User: The target is the CRISPR type III A-associated protein Csm2 from Candidatus Bathyarchaeota archaeon.

Target sequence: MSPKKIDRRKHEIIVSPLLLNRVFQSILERRFTEAERRLEEIETKIREKNYDEFKRGFMQALKGMILMHRSNDRDTFLNNIDLKDTDALKKYYREFSKSAENRLHADYDRGYFLALAKYMSFILKRAKSKGALSGKN

Starting minibinder: DDEEEFITSIKRLISGPRDNRPAGRFESLIKQLRRLKRRLARSDSESDREKRRRADAALARAERLLRAAQ

Here is the predicted structure of the unmutated complex.
């Protein structure tokens, strides 16, 4: 049993990076039923611990990503992001990461932004890997 | 600046991944915007007056969307 730790529950989304990345990959490949199933796995794991507003916001953002991409709604910034524009993706990543840690936001919105930041990070890693594989120096 | 980032980020919540949630999210956002406006009203700096004007615009937008979501 651990002694009392620093109370950073707002940042304690303990999710396997592998499982989360599978959700993001499924979304990008437009396999939305699979993405939904994998989200249920993530939610089950998160619910085994304290299910607070931060975690609720995190999960809602992931669910909303699936709905947005499925709908192709052009009113959302996600459907207008150029996935090959790494400078724009870096800007979004920094913006969302800062918002996830901004104490003026309620815990729900901070969790929401954390999920968005992780999505940007995933896309950035894919873009960099593809650039390294397809190109040369 | 946390205040500037907060105000700017609200458009990402409004136009971000869809949330068919009850109005509670917008109510919470509106409460935080009102708190921020009150804090900024105590400051005489031009920077904080500009932040307050932008917070006002964000608040009006959030209130309209809350009514539309009901």
């Amino acid at each position: 049993m651990s002694p009392k730790k620093i109370d950073r529950r707002k940042h304690e989304i303990i999710v396997s990076p592998l499982l989360l990345n599978r959700v993001f990959q499924s979304i990008l490949e437009r396999r939305f039923t699979e993405a939904e199933r994998r989200l249920e796995e993530i939610e089950t794991k998160i619910r085994e611990k304290n299910y607070d507003e931060f975690k609720r916001g995190f999960m809602q953002a992931l669910k909303g990503m699936i709905l947005m991409h499925r709908s192709n709604d052009r009113d959302t910034f996600l459907n207008n992001i150029d996935l090959k524009d790494t400078d724009a993706l870096k800007k979004y990543y920094r913006e969302f990461s800062k918002s996830a840690e901004n104490r003026l936001h309620a815990d729900y919105d901070r969790g929401y932004f954390l999920a968005l930041a992780k999505y940007m990070s995933f896309i950035l890693k894919r873009a960099k890997s593809k650039g390294a594989l397809s190109g040369k120096n | 600046d946390d205040e500037e980032e907060f105000i700017t980020s609200i458009k990402r919540l409004i136009s971000g991944p869809r949330d068919n949630r009850p109005a509670g999210r917008f109510e919470s956002l509106i409460k935080q915007l009102r708190r921020l406006k009150r804090r900024l009203a105590r400051s005489d700096s031009e920077s904080d007056r500009e932040k307050r004007r932008r917070a006002d615009a964000a608040l009006a937008r959030a209130e309209r969307l809350l009514r539309a979501a009901q």

Model: All structures and binding effects discussed here are inferred by computation, not observed in experiments.

User: What does the binder replacement S15I do?

Model: It is predicted to impair binding severely. Loop residue Ser15 shares a backbone hydrogen bond with target Phe77. A branched isoleucine may disturb that loop geometry, but the variant has no reliable modelled placement to show this.

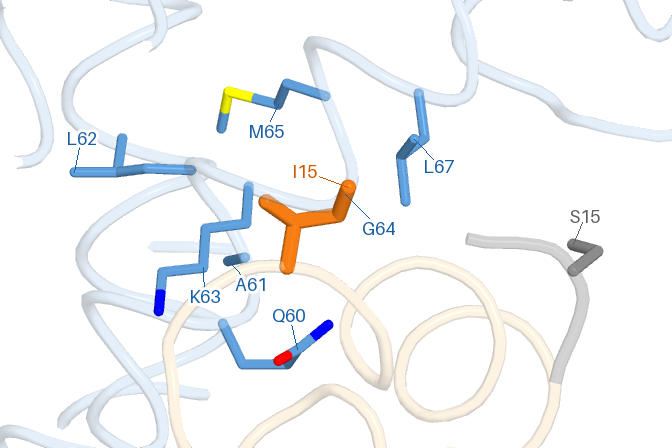
S15I overlaid on the earlier pose, with the old side chain gray, the new one orange and target residues, including Gln60, Gly64 and Leu67, blue. These views use one predicted model apiece and draw its polar contacts as dashes; a bond that most other predictions lack is treated as absent in the text.

User: What about E3F?

Model: Predicted binding is greatly reduced. Glu3, in the first helix, rests against target Leu104. Phenylalanine might seem a natural partner for leucine, but the binder's position becomes uncertain, leaving the loss unexplained.

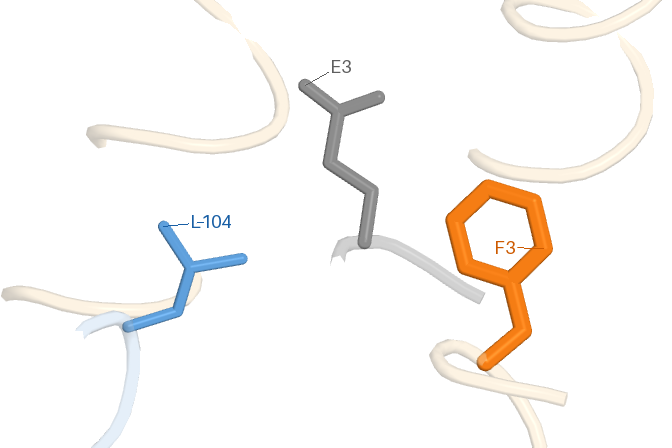
E3F overlaid on the earlier pose beside target Leu104.

User: And D2I, S9M and Q32K together?

Model: They are computed to be strongly unfavorable. Binder Asp2, Ser9 and Gln32 hydrogen-bond to target Asn102, His105 and Leu104, respectively, and the variant docks unreliably. Methionine may crowd the serine's site, though no replacement is isolated.

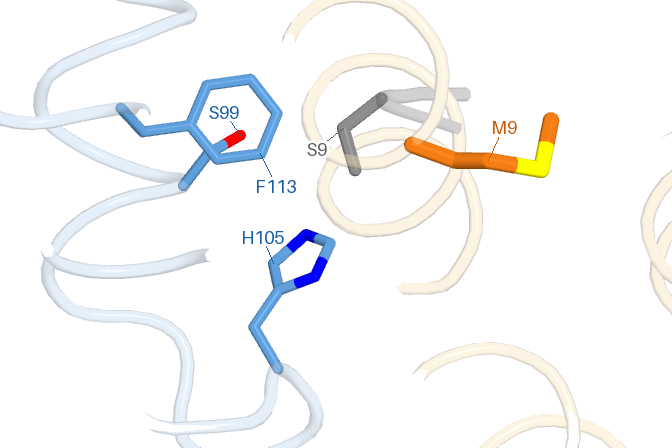
S9M overlaid on the earlier pose near target Ser99, His105 and Phe113.

User: How does D2E with E3V fare?

Model: Predicted binding is sharply reduced, so the starting sequence remains the working design. Binder Asp2 and Glu3 lie against target Asn102 and Leu104, and no dependable complex emerges once they change. This helix tip appears sensitive.

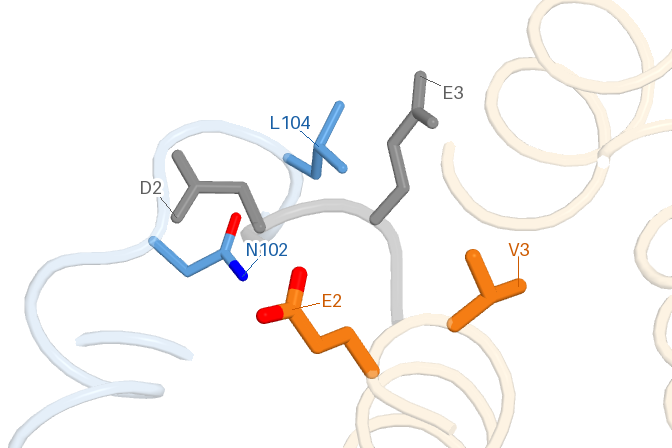
D2E and E3V overlaid on the earlier pose near target Asn102 and Leu104.

User: What happens with R12Y?

Model: It is predicted to improve binding and enters the working design. Like arginine, Tyr12 in the first helix nestles against target Phe77, Tyr92, Phe96 and Phe113, while a hydrogen bond replaces the salt bridge to target Glu95. A ring probably suits this aromatic pocket better. Meanwhile, binder Asn20 gains a hydrogen bond to target Tyr112, and binder Ser15 loses its backbone bond.

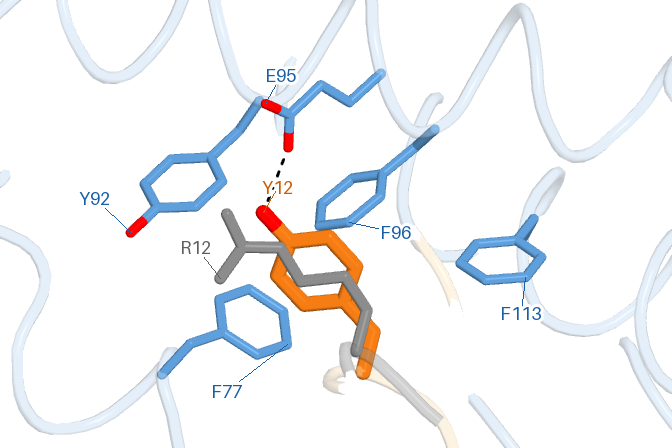
R12Y among target Phe77, Tyr92, Glu95, Phe96 and Phe113.

User: What about E3K with R25I?

Model: The pair is computed to be highly unfavorable. Binder position 3 loses target Leu104, while position 25, in the second helix, loses its salt bridge to target Asp109 and its packing against Tyr112. Neither new residue keeps a lasting contact, and the binder shifts. Either loss could be responsible.

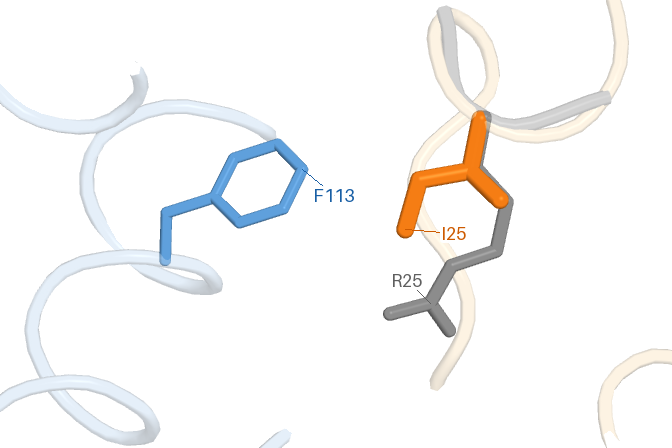
R25I with target Phe113, the old binder overlaid on the new pose.

User: And E5K with F6Q?

Model: These are predicted to impair binding greatly. Binder Glu5 pairs with target Lys98, and binder Phe6 covers target Leu104 and His105. The variant has no trustworthy placement; charge repulsion and lost aromatic packing are both plausible causes.

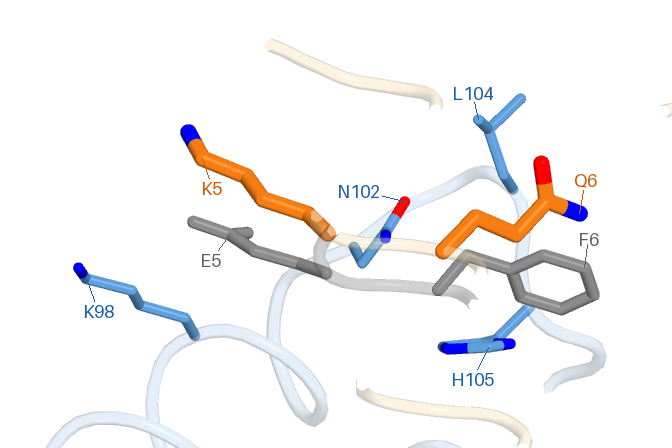
E5K and F6Q near target Lys98, Asn102, Leu104 and His105.

User: What does S15E do?

Model: Predicted binding is essentially unchanged, so serine stays. Binder Ser15 now only grazes target Asp75, whereas Glu15 restores the backbone bond to target Phe77. However, binder Asn20 loses its hydrogen bonds to target Gln60 and Tyr112, perhaps cancelling the gain.

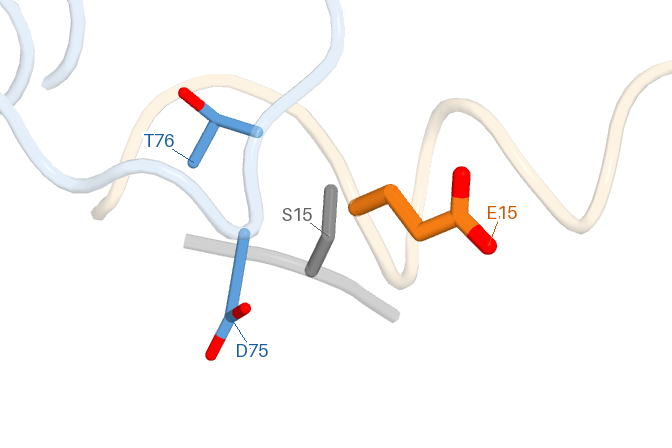
S15E beside target Asp75 and Thr76.

User: How about T8S, D19A and Q32R?

Model: Predicted binding is improved, and all three carry forward. On the second helix, Gln32 only brushes target Leu104, but Arg32 hydrogen-bonds to that residue's backbone and lies against target His105 and Ala106. Binder position 8 still lacks steady contact, and position 19 still skims target Gln60 and Leu67. Arginine's reach may help, but its contribution is not isolated.

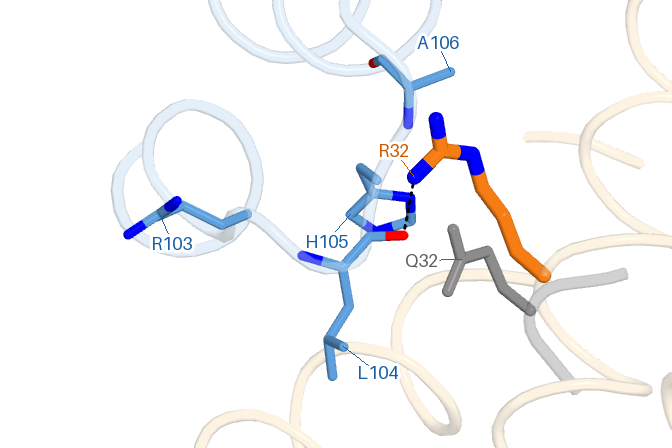
Q32R beside target Arg103, Leu104, His105 and Ala106.

User: What if S15E comes with F26L?

Model: This is computed to be favorable, and both join the working design. Light contacts from binder Ser15 give way to Glu15 packing against target Thr76 and hydrogen-bonding to the Phe77 backbone. Binder position 26 has no persistent target contact before or after. Since S15E alone was neutral earlier, the gain may depend on Leu26 or the intervening replacements.

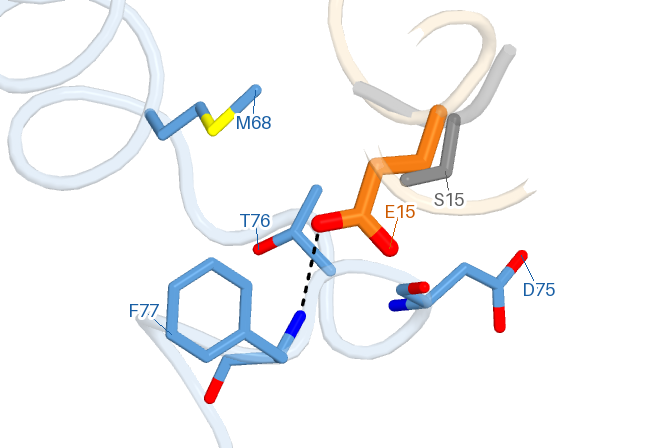
S15E near target Met68, Asp75, Thr76 and Phe77.

User: And K11P, P17L and P22E?

Model: Predicted binding is about the same, and none is kept. Binder position 11 stays off the interface. In the loop, position 17 moves from target Leu67 to Tyr108, and position 22 trades a glancing Tyr108 contact for a hydrogen bond to target Gln60. Binder Tyr12 loses its bond to target Glu95 and its packing against Phe113, so gains and losses may balance.

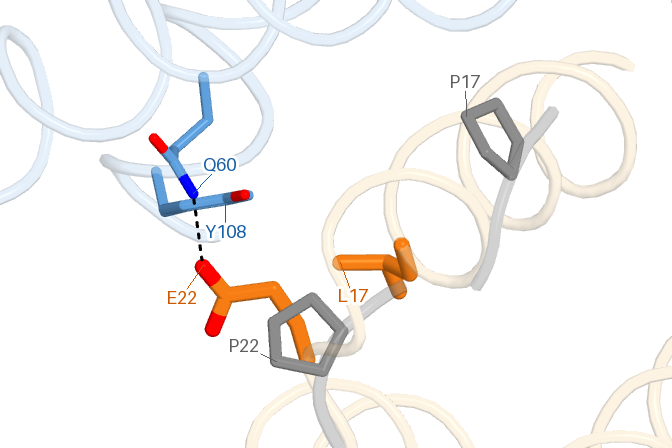
P17L and P22E near target Gln60 and Tyr108, the old binder overlaid on the new pose.

User: What about E4D, P17L and S28E?

Model: They are predicted to impair binding. Binder position 17 switches from target Leu67 to Tyr112, while positions 4 and 28 still make little or no contact. The cost may be indirect: binder Asn20 loses its hydrogen bonds, and binder Arg25 leaves target Asp109 for Glu53.

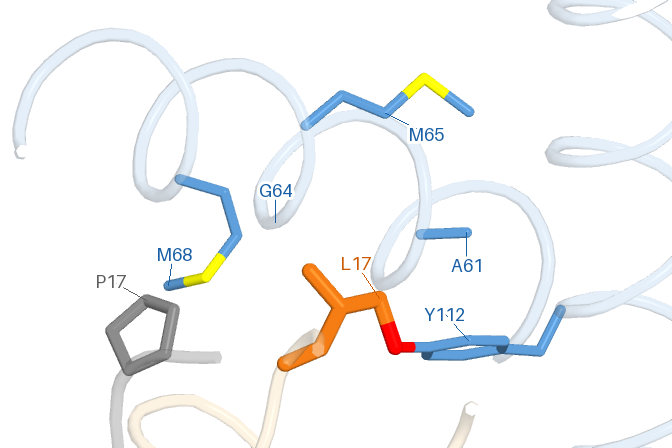
P17L near target Gly64, Met68 and Tyr112, the old binder overlaid on the new pose.

User: How does F6Y fare?

Model: It leaves predicted binding roughly unchanged, so Phe6 stays. Either ring lies against target Leu104 and His105, suggesting that the added hydroxyl contributes little.

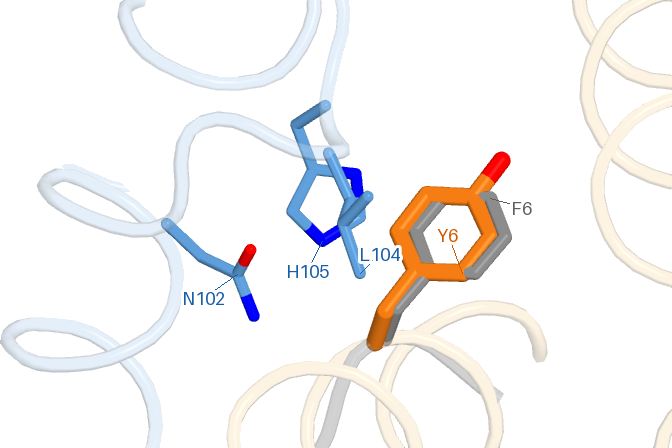
F6Y beside target Asn102, Leu104 and His105.

User: And P22E with E50D?

Model: The pair is computed to be about neutral and is not adopted. Binder position 22 loses its faint contact with target Tyr108, and position 50, in the third helix, remains outside the interface. New packing of binder Pro17 against target Gly64 and Met68 may offset the contacts that binder Glu15 loses.

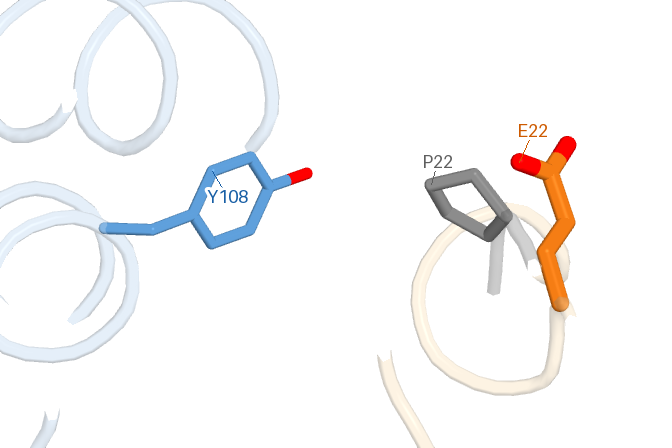
P22E near target Tyr108.

User: What do Y12K, A19P and R32K do?

Model: Predicted binding is greatly reduced. Binder Lys12 stays in the aromatic pocket but loses target Phe113 and Glu95. Binder Lys32 keeps the bond to target Leu104 but loses Ala106. In the binder loop, Pro19 presses more closely on target Gln60 than alanine does, while Glu15 disengages. Poorer packing and a rearranged loop may both contribute.

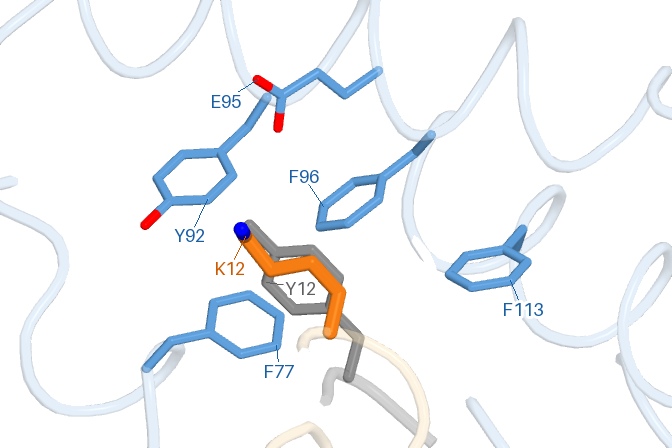
Y12K among target Phe77, Tyr92, Glu95, Phe96 and Phe113.

User: What about L13F with L29D?

Model: This variant is computed to be strongly unfavorable. Binder Leu13 fits against target Asp109, Tyr112 and Phe113, whereas Phe13 retains only Phe113. Binder Leu29 just reaches target Asp109, so Asp29 brings negative charges together. Repulsion and a poorer fit are both plausible.

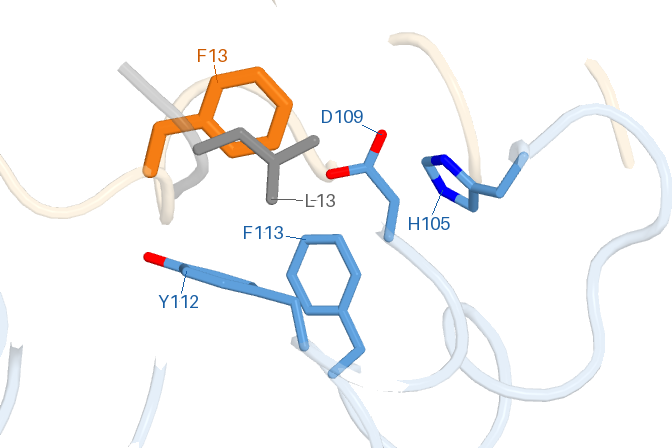
L13F near target His105, Asp109, Tyr112 and Phe113.

User: Which design is best overall?

Model: It is the working design carrying T8S, R12Y, S15E, D19A, F26L and Q32R, whose predicted binding is greatly improved over the start, with a confidently modelled interface.

Final sequence: DDEEEFISSIKYLIEGPRANRPAGRLESLIKRLRRLKRRLARSDSESDREKRRRADAALARAERLLRAAQ

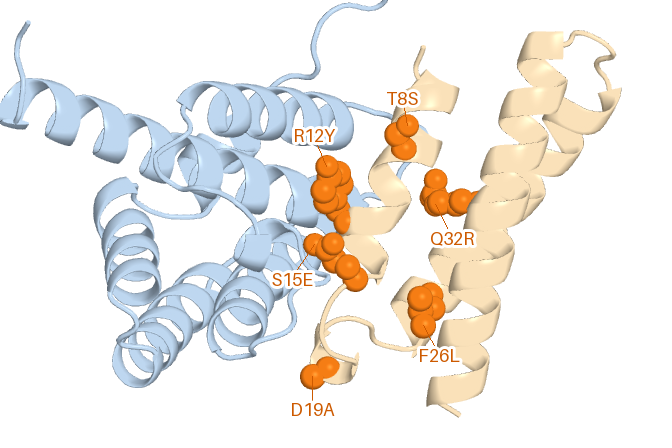
The final complex, with the target pale blue, the binder pale orange and side chains that differ from the start as orange spheres.

User: What does this target want from a binder?

Model: The predictions favor tyrosine at binder position 12, filling the target's aromatic pocket and hydrogen-bonding to Glu95; this is the only gain traced to a single replacement. Along the same helix, they favor keeping Asp2 and Glu3, an acid at 5 facing target Lys98, an aromatic ring at 6, a small polar residue at 9 and leucine at 13.

In the favored binder loop, Glu15 meets target Thr76 and Phe77, Pro17 meets target Leu67, and Asn20 bonds to target Gln60 and Tyr112. On the second helix, arginines at 25 and 32 suit target Asp109 and the Leu104 backbone. Most of these preferences rest on combined replacements and are less certain.

The predictions argue against isoleucine at binder position 15 and phenylalanine at 3. More tentatively, they disfavor lysine at 5 or 12, bulkier residues at 9 or 13, and an acid at 29 beside target Asp109.